# Reshaping a nanobody against the heme-binding domain of PGRMC2

On the cytochrome b5 heme-binding domain of mouse membrane-associated progesterone receptor component 2 (PGRMC2), this nanobody covers a patch of helices and loops where aromatic and aliphatic side chains lie beside a glutamate-bearing helix. All structures and binding effects described here come from modeling, and none has been tested experimentally.

Target sequence: DFSLEQLRQYDGARTPRILLAVNGKVFDVTKGSKFYGPAGPYGIFAGRDASRGLATFCLDKDALRDEYDDLSDLNAVQMESVREWEMQFKEKYDYVGRLL

Starting nanobody: QVQLQESGGGLVQAGGSLRLSCAASGGSFNLNTLAWFRQAPGKAREFAAGIKQLRRTYDYEDSVKGRFTISRDNAKNTMYLQMNSLKPEDTAVYYCAADKDLDDNPLSDPSLYDYWGKGTQVTVSS

Predicted complex (target, then binder):
């Protein structure tokens, strides 16, 4: 399991391993470094909780939180989107633990 | 299973406007890549307009640029194509298409899209 601070270390820059969280679950997206690496279009999610950004279709820094994001302000459509993104990541990438 | 349903087609005089809708059902709310294609009689299906939502990338076929506007209402899970200044050459069956993948493939590539509607006829008379 990972705290947000532990997760931040796995950003493909500090280490070659890239982790991100979706819906409280941490995935190893290292094999997707074309997309999630420092030069990739989704690199802002590397080492971060990507749930809000994916749910709102937003790559701005404002979609990222420095503290645990319980997503309590998302509406039902957005929360279902988070669950759909989680399933897509489970199919493509290795689940490696929970976000604390 | 994602199902796409177009509406809003019809007969319109040249210079007129139509707004097409594409409603998605089947519980999918993470459709990142959305497009409209069209097929005129006796011709191949061709790209008209598309959007990659997360990257906020929009693309339009040159002949519709400035006249057509693609948009998305995520709360209704519906995509729109506003068609203004219509010309007889715009006459076609218009298809909506969607995909969930976060890839970098061009919007104009029909092989990108896993989900297609059945089409709606647009006829522009002179």
């Amino acid at each position: 399991d990972f705290s947000l601070e532990q997760l931040r270390q796995y950003d493909g820059a500090r280490t070659p391993r890239i982790l991100l969280a979706v819906n409280g679950k941490v995935f190893d997206v290292t094999k997707g470094s074309k997309f999630y690496g420092p030069a990739g279009p989704y690199g802002i999610f590397a080492g971060r909780d990507a749930s809000r950004g994916l749910a709102t279709f937003c790559l701005d820094k404002d979609a990222l939180r420095d503290e645990y994001d319980d997503l309590s302000d998302l509406n039902a459509v957005q929360m279902e989107s988070v669950r759909e993104w989680e399933m897509q990541f489970k199919e493509k990438y290795d689940y490696v633990g929970r976000l604390l | 299973q994602v199902q796409l349903q177009e509406s809003g087609g019809g007969l319109v005089q040249a210079g007129g406007s139509l707004r097409l809708s594409c409603a998605a059902s089947g519980g999918s709310f993470n459709l990142n890549t959305l497009a409209w294609f069209r097929q005129a009689p006796g011709k191949a299906r061709e790209f008209a307009a598309g959007i990659k939502q997360l990257r906020r990338t929009y693309d339009y076929e040159d002949s519709v640029k400035g006249r057509f506007t693609i948009s998305r209402d995520n709360a209704k899970n519906t995509m729109y194509l506003q068609m203004n200044s219509l010309k007889p050459e715009d006459t076609a069956v218009y298809y909506c298409a969607a995909d969930k993948d976060l890839d970098d493939n061009p919007l104009s590539d029909p092989s990108l899209y896993d989900y297609w509607g059945k089409g709606t006829q647009v006829t522009v008379s002179s």

Residues are numbered sequentially along each chain, without an antibody numbering scheme. Every substitution is in the binder, and each step is compared with the current lead, initially the starting nanobody.

## Step 1: N32I + L54D

Binder N32 in CDR1 grazes target F57 and W85, while binder L54 in CDR2 nestles against target Y42, F57, C58 and L59. Computed binding goes down sharply, and no reliable pose emerges. Placing a charge in that hydrophobic cluster is probably costly, though N32I may contribute.

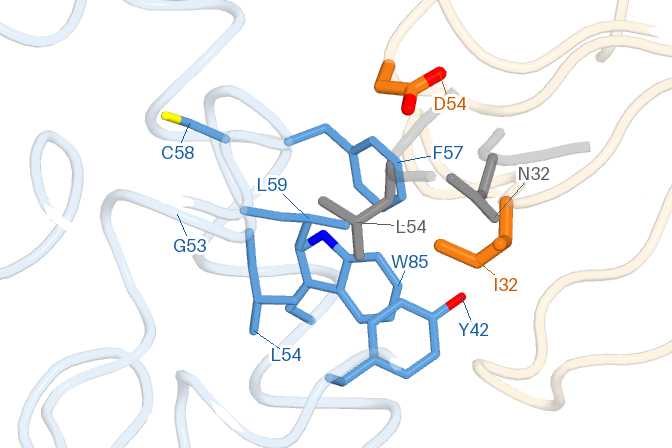
L54D and N32I near target Y42, F57, C58, L59 and W85, with old side chains gray, new ones orange and target residues blue. These views use one predicted model apiece and draw its polar contacts as dashes; the text goes by what most predictions agree on, which may be fewer bonds.

## Step 2: L54F + L102Y

Both leucines contact target Y42; L102, in CDR3, also hydrogen-bonds to it through the backbone and rests on target W85. The pair is predicted to destabilize the complex severely. The model cannot place the binder with confidence, perhaps because one or both rings are too bulky.

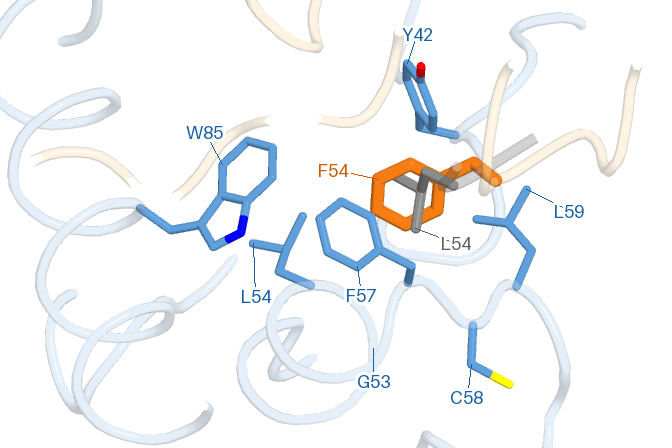
L54F among target Y42, F57, C58 and L59.

## Step 3: F29Y + Q53W

F29 in CDR1 lies along target V77, E80 and S81, with a backbone hydrogen bond to E84. Q53 in CDR2 leans on target F57. Together the substitutions are predicted to weaken binding. Both new residues keep the same partners, so the contacts do not explain the loss.

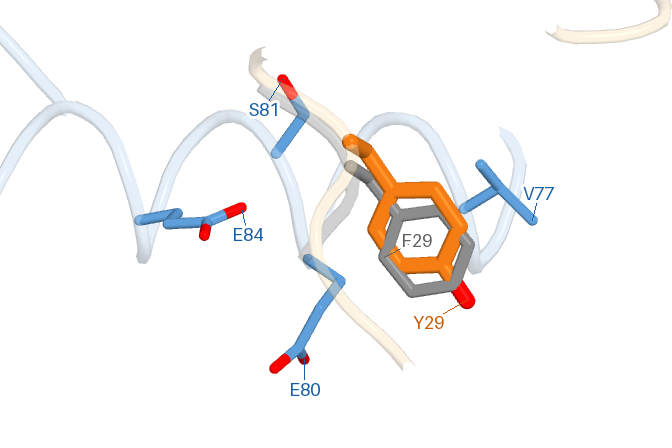
F29Y beside target V77, E80, S81 and E84.

## Step 4: R55W

R55 in CDR2 lies against target P41 and Y42. Tryptophan is expected to reduce affinity greatly, and leaves the binding mode unresolved. Its broad, rigid ring may not fit where a flexible chain does.

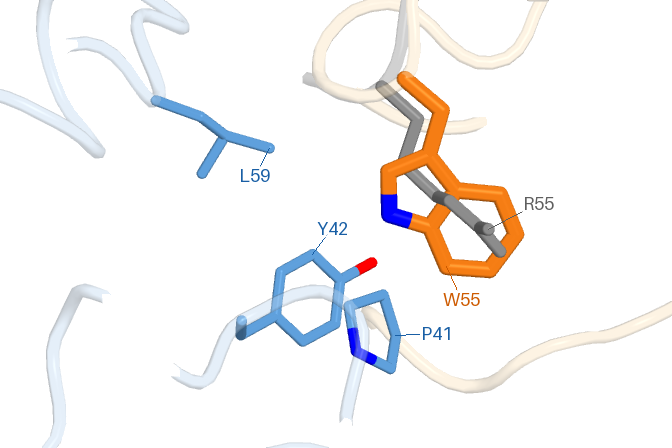
R55W near target P41, Y42 and L59.

## Step 5: L54A

This substitution trims the leucine that meets target Y42, F57, C58 and L59. It is predicted to be very harmful, with no dependable pose. Because it is made alone, it suggests that the leucine's hydrophobic bulk anchors the interface.

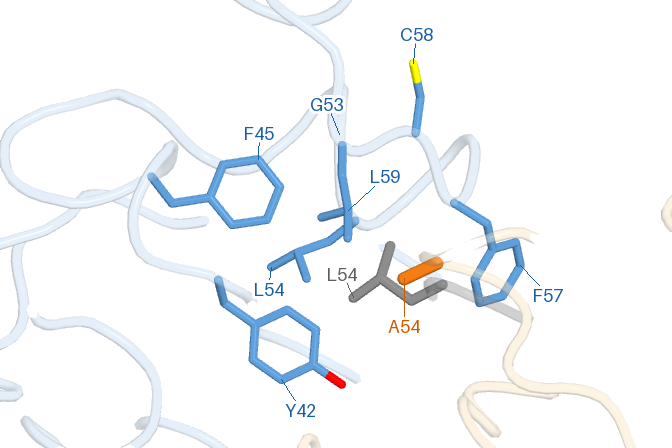
L54A facing target Y42, F57, C58 and L59.

## Step 6: R55K + D104T

R55 contacts target P41 and Y42, whereas D104 in CDR3 only brushes target F35. Computed binding falls steeply, and the binder's placement becomes uncertain. Keeping a positive charge at 55 does not preserve the pose in this pair, but either substitution could be responsible.

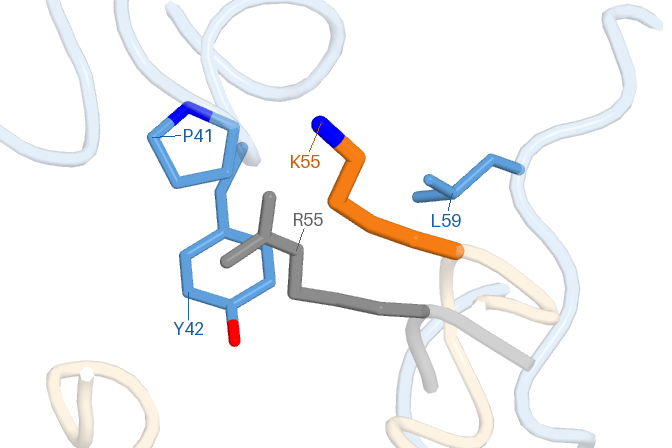
R55K near target P41, Y42 and L59.

## Step 7: D104K

Here the charge is reversed at the aspartate that skims target F35. The substitution is predicted to destabilize the complex. K104 finds no lasting partner, and binder N30 loses its backbone hydrogen bond to target E84, hinting at a shift in the whole pose.

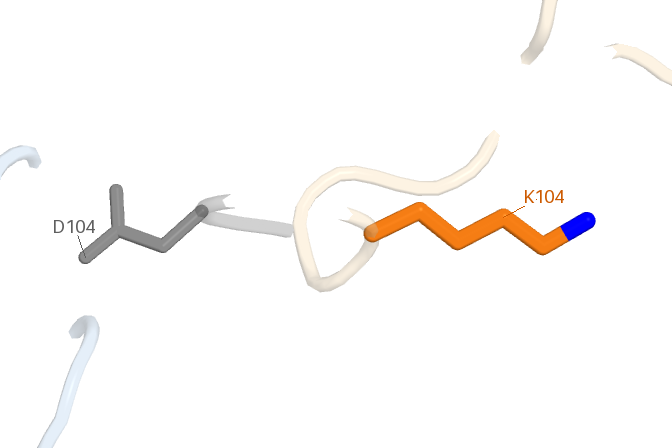
D104K, with the old binder laid onto the new pose and no target residue close enough to draw.

## Step 8: S28A

S28 in CDR1 makes only glancing contact with target E84. Alanine is predicted to strengthen binding, and this design becomes the current lead. A28 remains peripheral, but binder F29 gains a backbone hydrogen bond to target S81, so the loop may settle better against the helix.

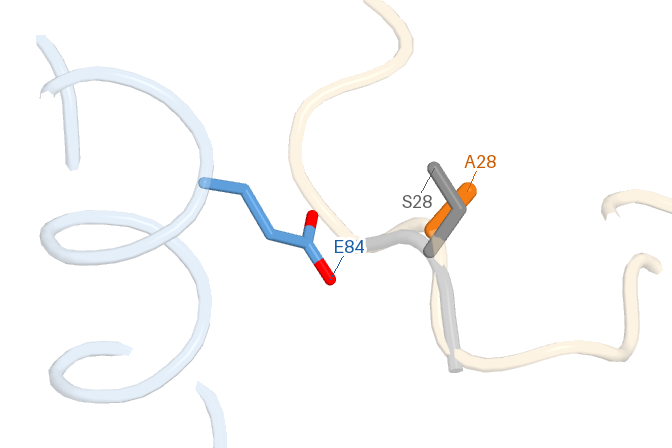
S28A next to target E84.

## Step 9: K100L + L102F

K100 in CDR3 lightly touches target W85 and Q88, and L102 sits against target Y42 and W85. A large reduction in affinity is expected, and no trustworthy pose is found. A ring at 102 may crowd the site, although the lost lysine could also matter.

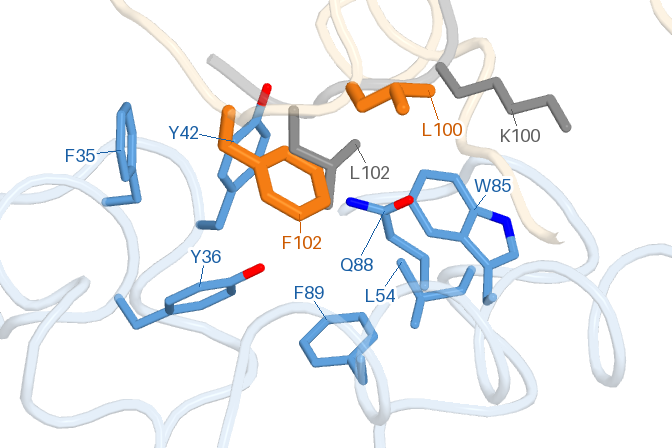
L102F and K100L near target Y42, W85, Q88 and F89.

## Step 10: L31I + N32S

In CDR1, L31 just reaches target F57, and N32 grazes target Y42, F57 and W85. The combination is predicted to be harmful. I31 keeps its faint contact, while S32 reaches only W85, suggesting that serine is too short here.

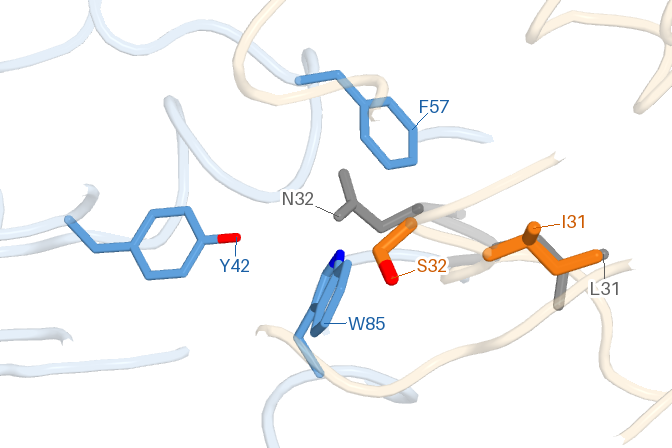
N32S and L31I near target Y42, F57 and W85.

## Step 11: F29R + D101E

F29 now spans target V77, E80, S81 and E84, and D101 in CDR3 hardly reaches target Q88. Computed binding goes up, and both substitutions enter the current lead.

R29 keeps the packing and backbone hydrogen bonds while bringing positive charge near the glutamates. The longer E101 forms a salt bridge with target K92. Target Y42 trades its hydrogen bond with the binder's L102 backbone for bonds with N32 and the D103 backbone. Better charge matching plausibly helps, at either position or both.

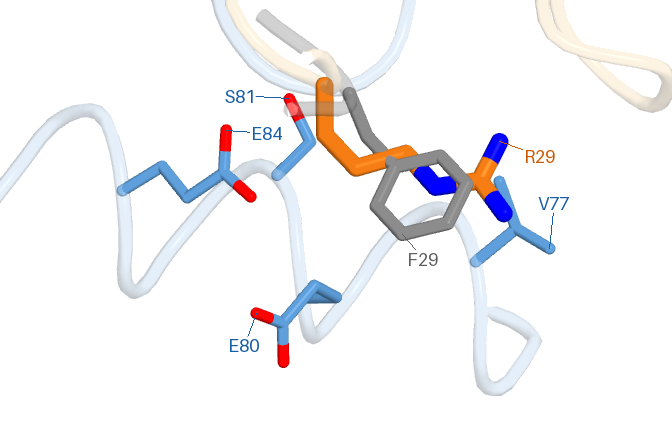
F29R along target V77, E80, S81 and E84.

## Step 12: L31I + R55L

L31 is marginal at target F57, while R55 rests on target P41 and Y42. This pair is predicted to stabilize the complex and is carried forward.

Both positions keep their partners, and new hydrogen bonds join the binder's A28 backbone to target E84 and binder N30 to target Q88. Leucine may suit the proline and tyrosine rings, being uncharged and smaller than tryptophan. L31I has now appeared with opposite outcomes, so its own effect is unclear.

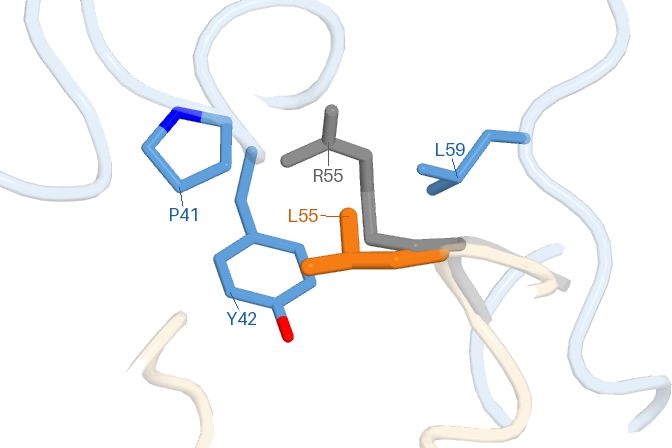
R55L beside target P41, Y42 and L59.

## Step 13: E101Y + L102V

E101 pairs with target K92, and L102 contacts target Y42, W85 and F89. The substitutions are predicted to weaken binding substantially.

Y101 lies against target Q88 and K92 without the salt bridge, though binder K100 gains one with target E91. V102 no longer reaches F89, and binder N30 loses its bond to Q88. Valine may underfill the aromatic pocket, but this step cannot separate the two effects.

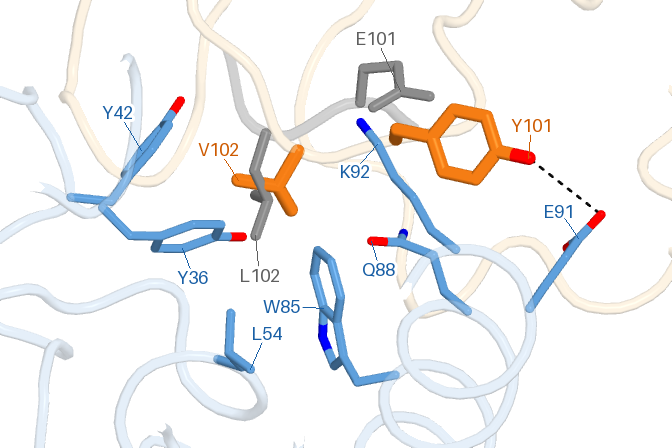
L102V and E101Y near target Y42, W85, Q88, E91 and K92.

## Step 14: R29K + N30W

In the current lead, R29 forms a salt bridge with target E80 and backbone hydrogen bonds to S81 and E84. Its CDR1 neighbor N30 contacts target E84 and W85 and hydrogen-bonds to E84 and Q88. Computed binding drops markedly.

K29 keeps the salt bridge but loses its backbone bonds, and binder A28 loses its bond to E84. W30 still bonds to E84 but only leans on Q88. Its bulk may pry the loop from the helix.

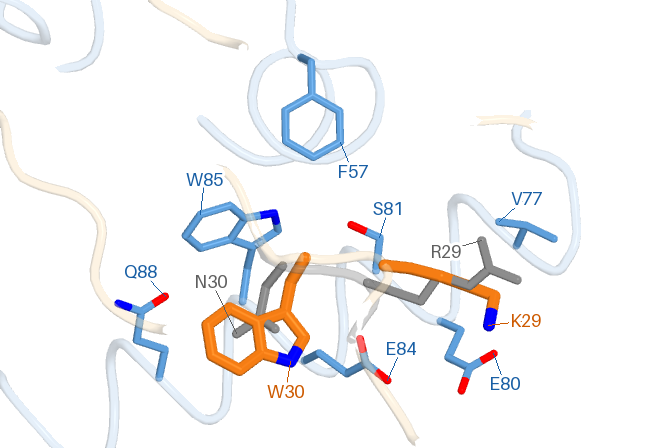
R29K and N30W along target E80, S81, E84, W85 and Q88.

## Step 15: L54S + L102Y

Binder L54 fills the cluster of target Y42, F57, C58 and L59, and L102 meets target Y42, W85 and F89. The pair is predicted to be strongly harmful.

S54 hydrogen-bonds to Y42 but gives up its other partners. Y102 reaches target F45, L54 and F57 and bonds to the target's L54 backbone, while binder N32 and K100 lose hydrogen bonds to target Y42 and Q88, respectively. The new contacts apparently cannot replace the leucines' fit.

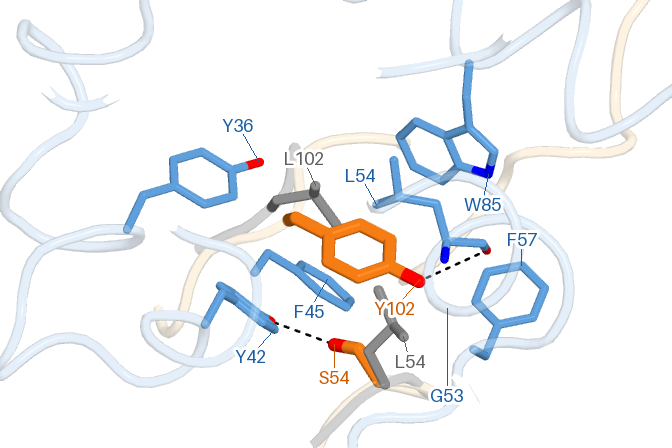
L102Y and L54S among target Y42, F45, L54, F57 and W85.

## Step 16: N30S + E101Y

N30 hydrogen-bonds to target E84 and Q88, and E101 holds its salt bridge with target K92. The combination is expected to enhance affinity and becomes the current lead.

The compact S30 keeps bonds to both partners and adds a backbone bond to Q88. Y101 lies on Q88 and K92 and hydrogen-bonds to target E91, which also pairs with binder K100. Binder L102 loses target F89 but gains a backbone bond to Q88, and D104 settles against target F35. This polar network probably offsets the lost salt bridge. Since E101Y also appears in step 13, the accompanying substitutions likely explain the contrast.

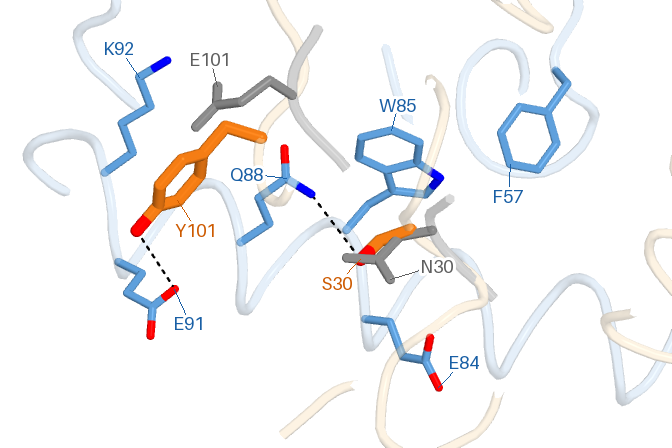
N30S and E101Y near target E84, W85, Q88, E91 and K92.

## The resulting design

The best design overall carries S28A + F29R + N30S + L31I + R55L + D101Y. It is predicted to bind far more strongly than the starting nanobody, with a confidently modeled interface.

Final nanobody: QVQLQESGGGLVQAGGSLRLSCAASGGARSINTLAWFRQAPGKAREFAAGIKQLLRTYDYEDSVKGRFTISRDNAKNTMYLQMNSLKPEDTAVYYCAADKYLDDNPLSDPSLYDYWGKGTQVTVSS

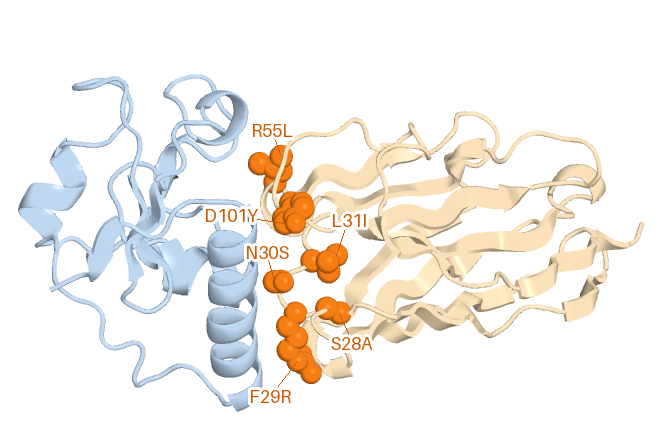
The whole final complex, with the target pale blue, the binder pale orange and side chains that differ from the start as orange spheres.

## What this target wants from a binder

The predictions favor medium-sized aliphatic side chains around target Y42: binder L54 against F57, C58 and L59, L55 against P41, and L102 against Y36 and W85. Every design replacing binder L54 or L102 fares much worse in the models, although only L54A is tested alone.

Along the target helix from V77 to K92, they favor a closely seated CDR1, with alanine at 28, arginine at 29 and a small polar residue at 30, bonding through the backbone to S81, E84 and Q88. Binder K100 and Y101 engage target E91, while N32 and the D103 backbone hold target Y42.

The models argue against shrinking binder L54, tryptophan at 55 and lysine at 104. With less certainty, since the evidence comes from pairs, they also disfavor polar or aromatic residues at 54, rings or valine at 102, and tryptophan at 30.